Nanobody variants against Arabidopsis BUB3.3

The target, mitotic checkpoint protein BUB3.3 from Arabidopsis thaliana: MSGDRLEFENPIEDAVSRLRFSPQSNNLLVASWDSYLRLYDVESSSLSLELNSQAALLDCCFENESTSFTSGSDGFIRRYDLNAGTVDTIGRHDDISTSIVYSYEKGEVISTGFDEKIKFWDTRQRESLVFSTDAGGAVGCVTVSGNNLVVCVDASMHIYDLRNLDEAFQSYASQVEVPIRCITSVPYSRGYAVGSVDGRVAVDFPNTSCSSEIKYSFRCHPKSRNGRLDGVCINAIEFSPCGSGTFVTGDNEGYVISWNAKSRRRLNELPRYSNSIASLAFDHTGELLAIASSHTYQDAKEKEEAPQVFIHRL

The starting binder, a nanobody (VHH): QVQLQESGGGLVQPGGSLRLSCAASGGTFSSYAMSWVRQAPGEGREWVSSISWAGRATFYADSVRGRFTIARDNVKNTLYLLMDSLKSDDTAVYYCAKHKYGIPMSQFDYWGQGTQVTVSS

A model of the two together, with the target as the first chain:
Amino acid sequence: MSGDRLEFENPIEDAVSRLRFSPQSNNLLVASWDSYLRLYDVESSSLSLELNSQAALLDCCFENESTSFTSGSDGFIRRYDLNAGTVDTIGRHDDISTSIVYSYEKGEVISTGFDEKIKFWDTRQRESLVFSTDAGGAVGCVTVSGNNLVVCVDASMHIYDLRNLDEAFQSYASQVEVPIRCITSVPYSRGYAVGSVDGRVAVDFPNTSCSSEIKYSFRCHPKSRNGRLDGVCINAIEFSPCGSGTFVTGDNEGYVISWNAKSRRRLNELPRYSNSIASLAFDHTGELLAIASSHTYQDAKEKEEAPQVFIHRL
Amino acid sequence: QVQLQESGGGLVQPGGSLRLSCAASGGTFSSYAMSWVRQAPGEGREWVSSISWAGRATFYADSVRGRFTIARDNVKNTLYLLMDSLKSDDTAVYYCAKHKYGIPMSQFDYWGQGTQVTVSS
């Protein structure tokens, strides 16, 4: 196992669902099925906050250094005042809320759920819910980049233009051809990288006319690596913010692997973690990688040892 | 405490239909994801189907997909399993089970007593 293990006042008692670094600092959010949202100051190696939210937390995001949000198993969207240490609800999906992201372009929180809705929240309004539209199916994962919201449904990317939400989404079939488990935007292009339930990564460029933006896909574990690893779910995929083309994948067998998207080369593999890799996050400089070693409930054969969070320095 | 009571089992011929019910009490039914699990004689328990707390997402084992339908009525606090095109392989005791969370992939907290389904000529 690589990196410094984080310690918490209340030990993590169930799956870690999401790690997120602040876009401006080394503050790290840790969302867990044990209902706690935790805020950790990685620079000072200290826990800042633990807030119980009375539902399994499935995703989290920063608005800014003082405000964050979670999606929960009870469908509630919660807002956290990170300075006051308080939580309240701003709205609800009509079933489980699975993903939540913040759009800095719109200044709005965007959530998805098993009700197959995409909901937009502006907490500056008297009623926080400002827009709702159909996701076009059960959402597996979400990313937001600039004016684009991408919602993955099975093997398809449903692409919404945040400037024109009244128009129907564009559907783009990913090269992986099986359900997409994770997605991230390519920071130096209009592309997206996806990880599949069967261990493939694809780099796709919807609507590109640029001849250098050529889509490709590959297996994270070559078939010759004992065969078993060929079908290993990719739970997390993240780009380094530095623009070098470096990205990392985390899978259900506890492997964290780094790649270069420009050269298409495998760069490095960290020592295997004891649980699945449930989430990965780069800090805003790309010098730190947060790693959640935790079961995900995606495979009955997963190890369920105590969930742990590590900081790996690059 | 949550209590779960199954009913609706019985003897049916191959190709027949049954509707199982699970009455829930002692808690907030609309907060729970629910499942059906079956156990044939001499076998381990086999997951059959799951449903999210509001019923918007449903899941089926490959062996029953297209033949069985899971449903819930959160007003009546009742879970259902509608079984069509029954085969001899469907013979089992059927249990309803409550998940720990509103998410149908989480661990089970409580189980019912079971209802026998027998498919034979």

The site lies mostly on target loops. It combines aromatic and aliphatic side chains (Trp33, Ile96, Phe114, Tyr297) with many acidic ones, including Asp14, Asp94, Asp95, Asp115 and Glu304. The binder reaches it with its CDR2 and CDR3 loops. Numbering is sequential along each chain and follows no antibody scheme.

All structures and binding outcomes here are computed predictions, and none comes from an experiment. Each step mutates the working design, meaning the best binder so far, and is compared with it.

1. Q: What happens when CDR2 takes Trp53Asn and Ala54Arg?

A: The pair is computed to be strongly unfavorable, so the starting design stays. Originally, binder Trp53 hydrogen-bonds to the backbone of target Ser73 and lies against Asp74, Arg92, Asp94 and Asp95, while binder Ala54 touches target Asp95. The variant cannot be placed reliably. Losing the broad ring, crowding position 54, or both may be responsible.

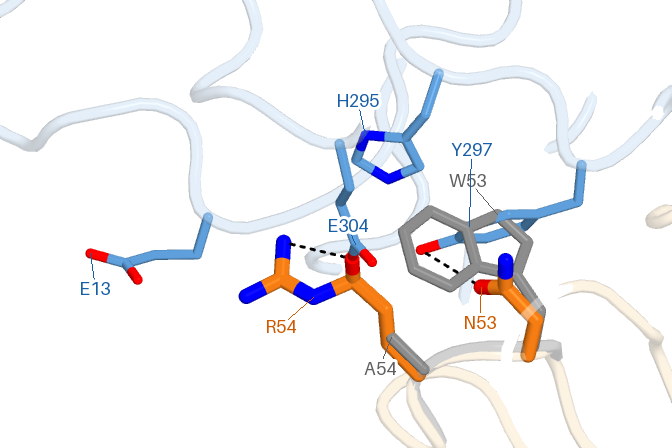
Trp53Asn and Ala54Arg (old side chains gray, new orange) with target Glu13, His295, Tyr297 and Glu304 (blue), the old binder overlaid on the new pose. The close-ups each come from a single predicted structure, whose polar contacts are dashed; some don't hold up in repeat predictions, and the text doesn't count them.

2. Q: How do Arg56Thr in CDR2 and Met105Ile in CDR3 fare?

A: They are computed to be unfavorable and are dropped. Binder Arg56 gives up a salt bridge to target Asp94 and a backbone hydrogen bond to Asp95. The binder sits differently, with its Thr56 hydrogen-bonded to target Asp14, and position 105 moves from grazing target Tyr297 to meeting Arg181. Neither mutation can be blamed separately.

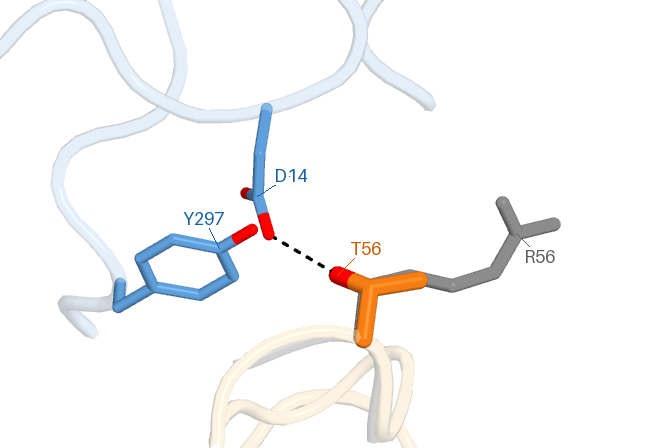
Arg56Thr with target Asp14 and Tyr297, the old binder overlaid on the new pose.

3. Q: What about Ala54Ser with Ala57Val, both in CDR2?

A: This variant is computed to be strongly favorable and becomes the working design. Where alanine only touches target Asp95, binder Ser54 hydrogen-bonds to it through both side chain and backbone. Binder Val57 keeps the contact with target Phe114 and offers it more nonpolar surface. Together these apparently outweigh the loss of binder Arg56's salt bridge and backbone hydrogen bond, and of binder Trp53's contact with target Arg92.

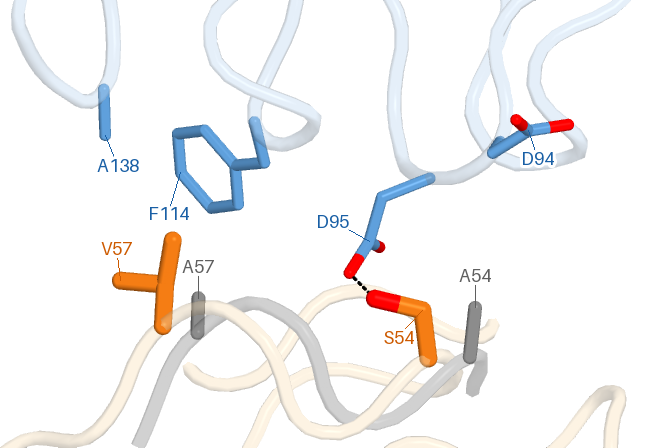
Ala54Ser and Ala57Val with target Asp94, Asp95, Phe114 and Ala138.

4. Q: What does Ser52Glu do on its own in CDR2?

A: It is computed to be highly unfavorable and is not kept. Binder Ser52 hydrogen-bonds to target Asp95, whereas the glutamate variant has no dependable pose. A longer, negative side chain probably both crowds and repels that aspartate.

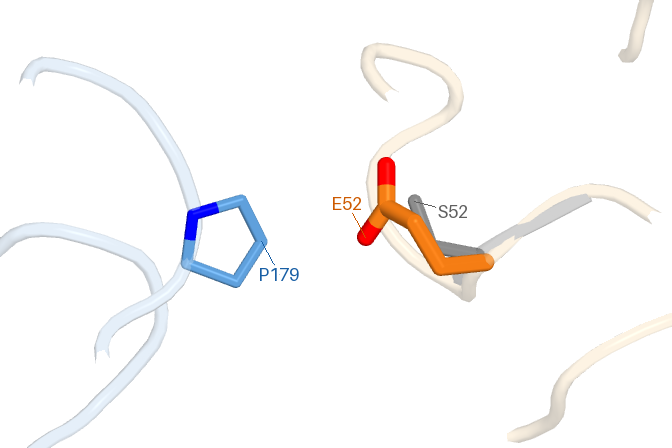
Ser52Glu with target Pro179, the old binder overlaid on the new pose.

5. Q: Suppose CDR2 takes Ser54Lys and Val57Ala. What follows?

A: The result is computed to be strongly unfavorable, and the working design stands. The mutations replace binder Ser54, bonded to target Asp95, and trim the side chain facing target Phe114, leaving the binder's placement uncertain. Since the starting design accommodates Ala57, lysine is the likelier culprit. Even beside an acid, a positive charge may not compensate for excess length.

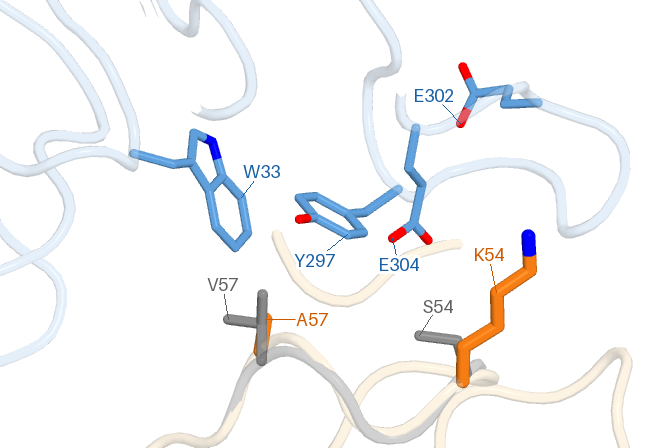
Ser54Lys and Val57Ala with target Trp33, Tyr297, Glu302 and Glu304, the old binder overlaid on the new pose.

6. Q: And if Val57Ala comes with Ile103Phe in CDR3?

A: That pairing is also computed to be highly unfavorable and is set aside. Binder Val57 rests on target Phe114, and binder Ile103 nestles among target Trp33, Leu58, Ser73 and Ile96. No trustworthy pose emerges for the variant. A rigid phenyl ring may not fit where isoleucine does, though shrinking position 57 could contribute.

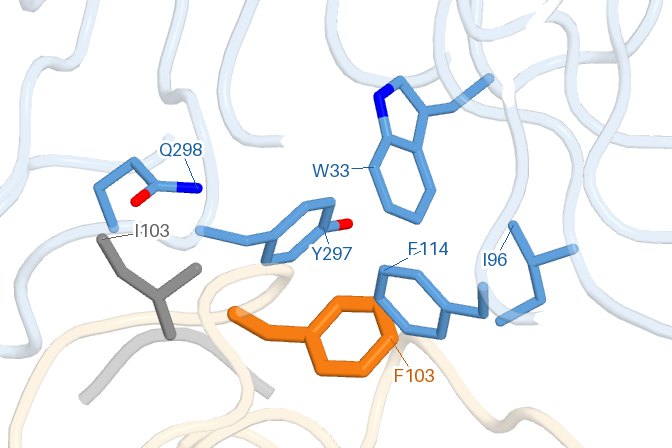
Ile103Phe with target Trp33, Ile96, Phe114 and Tyr297, the old binder overlaid on the new pose.

7. Q: What comes of Met105Trp alone in CDR3?

A: Computed to be favorable, it joins the working design. Methionine only brushes target Tyr297, but tryptophan lies against target Trp33, Ile96, Phe114 and Tyr297. Binder Val57 also gains a contact with target Ala138. The broad indole ring likely helps by covering a hydrophobic patch that methionine hardly uses.

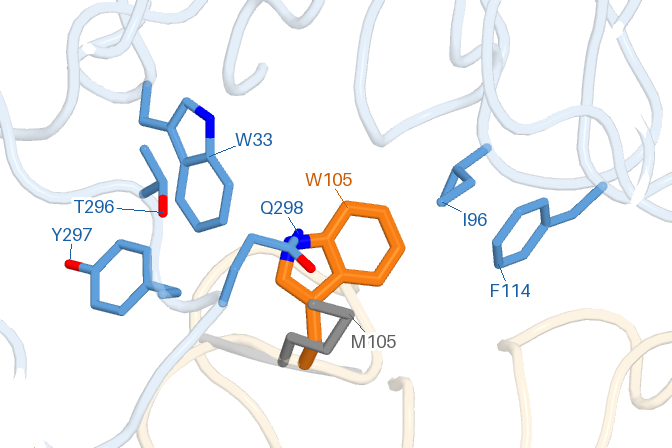
Met105Trp with target Trp33, Ile96, Phe114 and Tyr297.

8. Q: How does Trp53Tyr in CDR2 combine with Ile103Met and Ser106Val in CDR3?

A: The trio is computed to be unfavorable and is discarded. The binder repositions, and its residue 53 leaves the region of target Ser73 and Asp95 for Tyr297, Asp299 and Ala300. Binder Met103 still touches target Trp33 and forms a backbone hydrogen bond with Tyr297, while position 106 moves from target Trp33 to Phe114. The new contacts seem not to repay those lost.

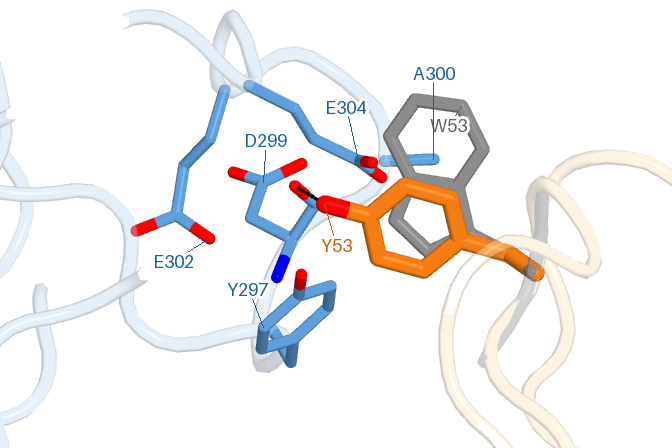
Trp53Tyr with target Tyr297, Asp299 and Ala300, the old binder overlaid on the new pose.

9. Q: Where do Pro104Met and Ser106Val in CDR3 lead?

A: They are computed to be strongly unfavorable, so neither is retained. Before the change, binder Pro104 meets target Phe114 and binder Ser106 meets target Trp33. In the altered pose they trade partners: Met104 touches target Trp33, Leu58, Thr98 and Gln298, and Val106 touches target Phe114. Proline may be holding the loop in shape, or branched valine may fit poorly at 106.

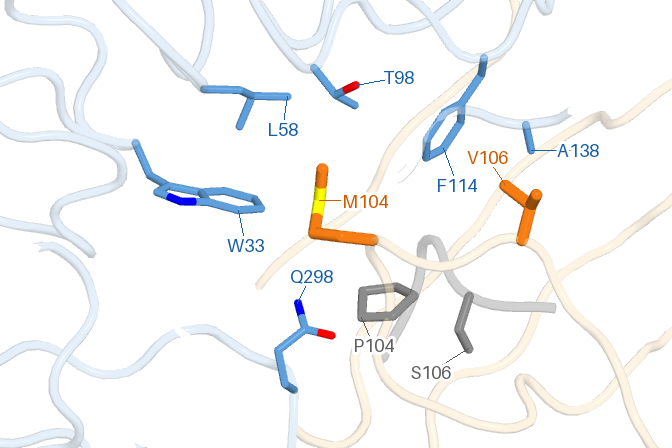
Pro104Met and Ser106Val with target Trp33, Leu58, Thr98, Phe114 and Gln298, the old binder overlaid on the new pose.

10. Q: What of Trp53Met and Phe59Met in CDR2, plus Ser106Tyr in CDR3?

A: This set is computed to be highly unfavorable and is left behind. Methionine cannot reproduce binder Trp53's hydrogen bond to target Ser73, or the flat ring that binder Phe59 presents to target Phe114. Tyrosine adds bulk where serine meets target Trp33. Any of these could matter, and the pose is too uncertain to say which.

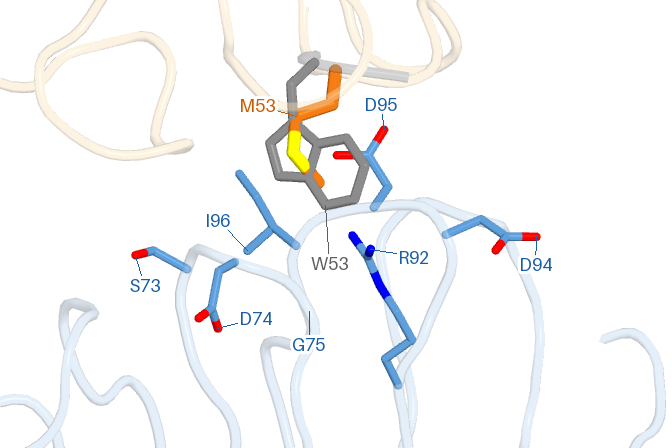
Trp53Met with target Ser73, Asp74, Asp94, Asp95 and Ile96.

11. Q: What happens with Arg56Lys in CDR2 and Ser106Ala and Gln107Arg in CDR3?

A: The combination is computed to be favorable, and all three enter the working design. Binder Lys56 keeps arginine's contacts with target Asp115 and Glu116, and binder Ala106 stays on target Trp33. Position 107 still touches target Tyr297, but its hydrogen bond to target Glu304 becomes a salt bridge. That charge pairing is plausible as a contributor, though this step does not isolate it.

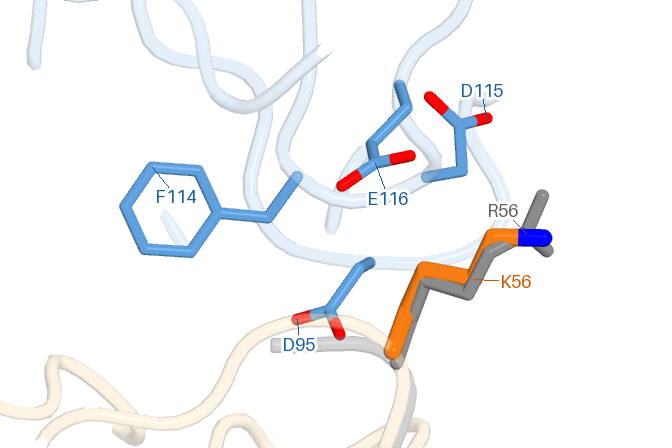
Arg56Lys with target Asp95, Phe114, Asp115 and Glu116.

12. Q: How does the design respond to Ile103Val and Arg107Gln in CDR3?

A: The change is computed to be roughly neutral, and the working design stays. Valine keeps isoleucine's contacts with target Trp33 and Ser73, while glutamine returns to a hydrogen bond with target Glu304. Binder Trp105 gains target Gln298, and binder Tyr101 loses its packing against target Asp14. Unless the mutations offset each other, the salt bridge appears to matter little.

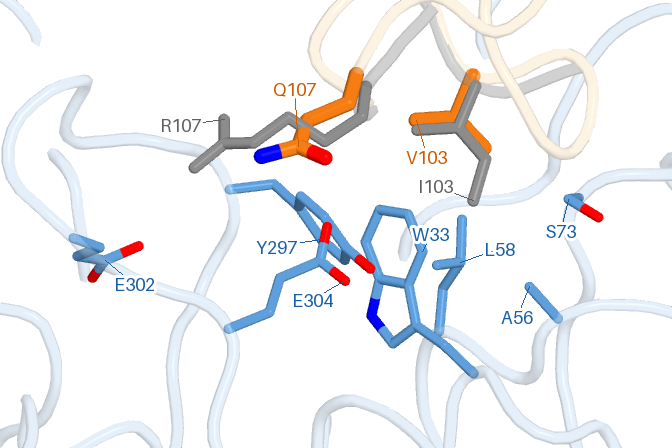
Ile103Val and Arg107Gln with target Trp33, Ser73, Tyr297 and Glu304.

13. Q: What results from Ser52Lys in CDR2 with Pro104Leu and Trp105Ile in CDR3?

A: Together they are computed to be strongly unfavorable and are rejected. They remove the hydroxyl bonded to target Asp95, the proline against target Phe114, and the indole spanning target Trp33, Ile96 and Phe114. No reliable pose remains. Steps 4 and 7 suggest that positions 52 and 105 could each account for part of the loss.

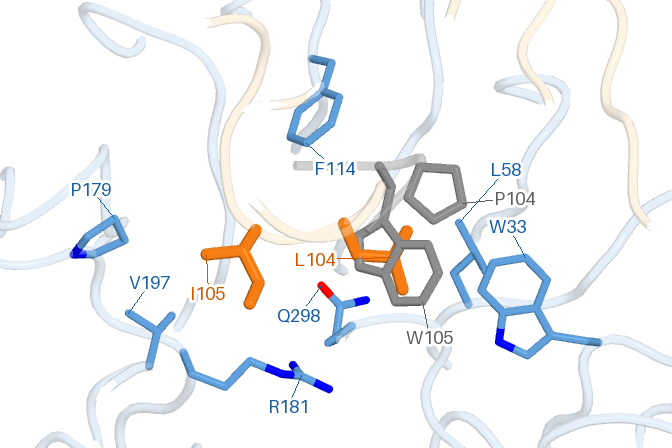
Pro104Leu and Trp105Ile with target Trp33, Leu58, Phe114 and Arg181, the old binder overlaid on the new pose.

14. Q: What if Arg107Gln is paired with Ile103Phe in CDR3?

A: This is computed to be highly unfavorable, leaving the working design unchanged. Binder Ile103 contacts target Trp33 and Ser73, and binder Arg107 pairs with target Glu304, but the variant's contacts cannot be assigned with confidence. It differs from the neutral variant of step 12 only at 103, which points to phenylalanine. Its ring is probably too bulky there.

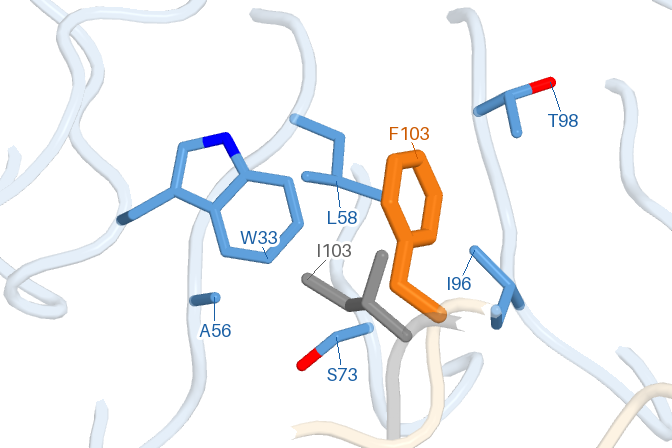
Ile103Phe with target Trp33, Ala56, Leu58, Ser73 and Ile96.

The best design overall is the one from step 11: QVQLQESGGGLVQPGGSLRLSCAASGGTFSSYAMSWVRQAPGEGREWVSSISWSGKVTFYADSVRGRFTIARDNVKNTLYLLMDSLKSDDTAVYYCAKHKYGIPWARFDYWGQGTQVTVSS

It carries Ala54Ser, Arg56Lys, Ala57Val, Met105Trp, Ser106Ala and Gln107Arg. It is computed to be far more favorable than the start, and its interface is predicted with confidence.

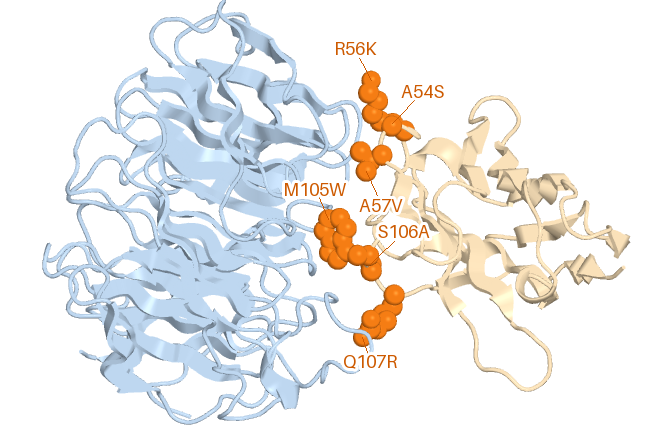
The final complex, with the target pale blue, the binder pale orange and side chains that differ from the start as orange spheres.

What, then, does BUB3.3 want from a binder? In CDR2, the predictions favor small hydrogen-bonding side chains, Ser52 and Ser54, at target Asp95, with binder Trp53 reaching the backbone of target Ser73. Binder Val57 and Phe59 supply nonpolar surface to target Phe114, and a positive residue at 56 lies beside target Asp115 and Glu116.

In CDR3, they favor tryptophan at 105 across target Trp33, Ile96 and Phe114, flanked by isoleucine or valine at 103, proline at 104 and a small residue at 106. Either arginine or glutamine at 107 appears to suit target Glu304. Binder Tyr101 hydrogen-bonds to target Asp14 and Ser73, but its importance is untested.

The predictions argue most clearly against glutamate at 52 and phenylalanine at 103. On the weaker evidence of combined mutations, they also disfavor long positive side chains at 52 or 54, larger residues at 106, and replacing Trp53 or Pro104. Acidic as this site is, fit seems to count for more than added positive charge.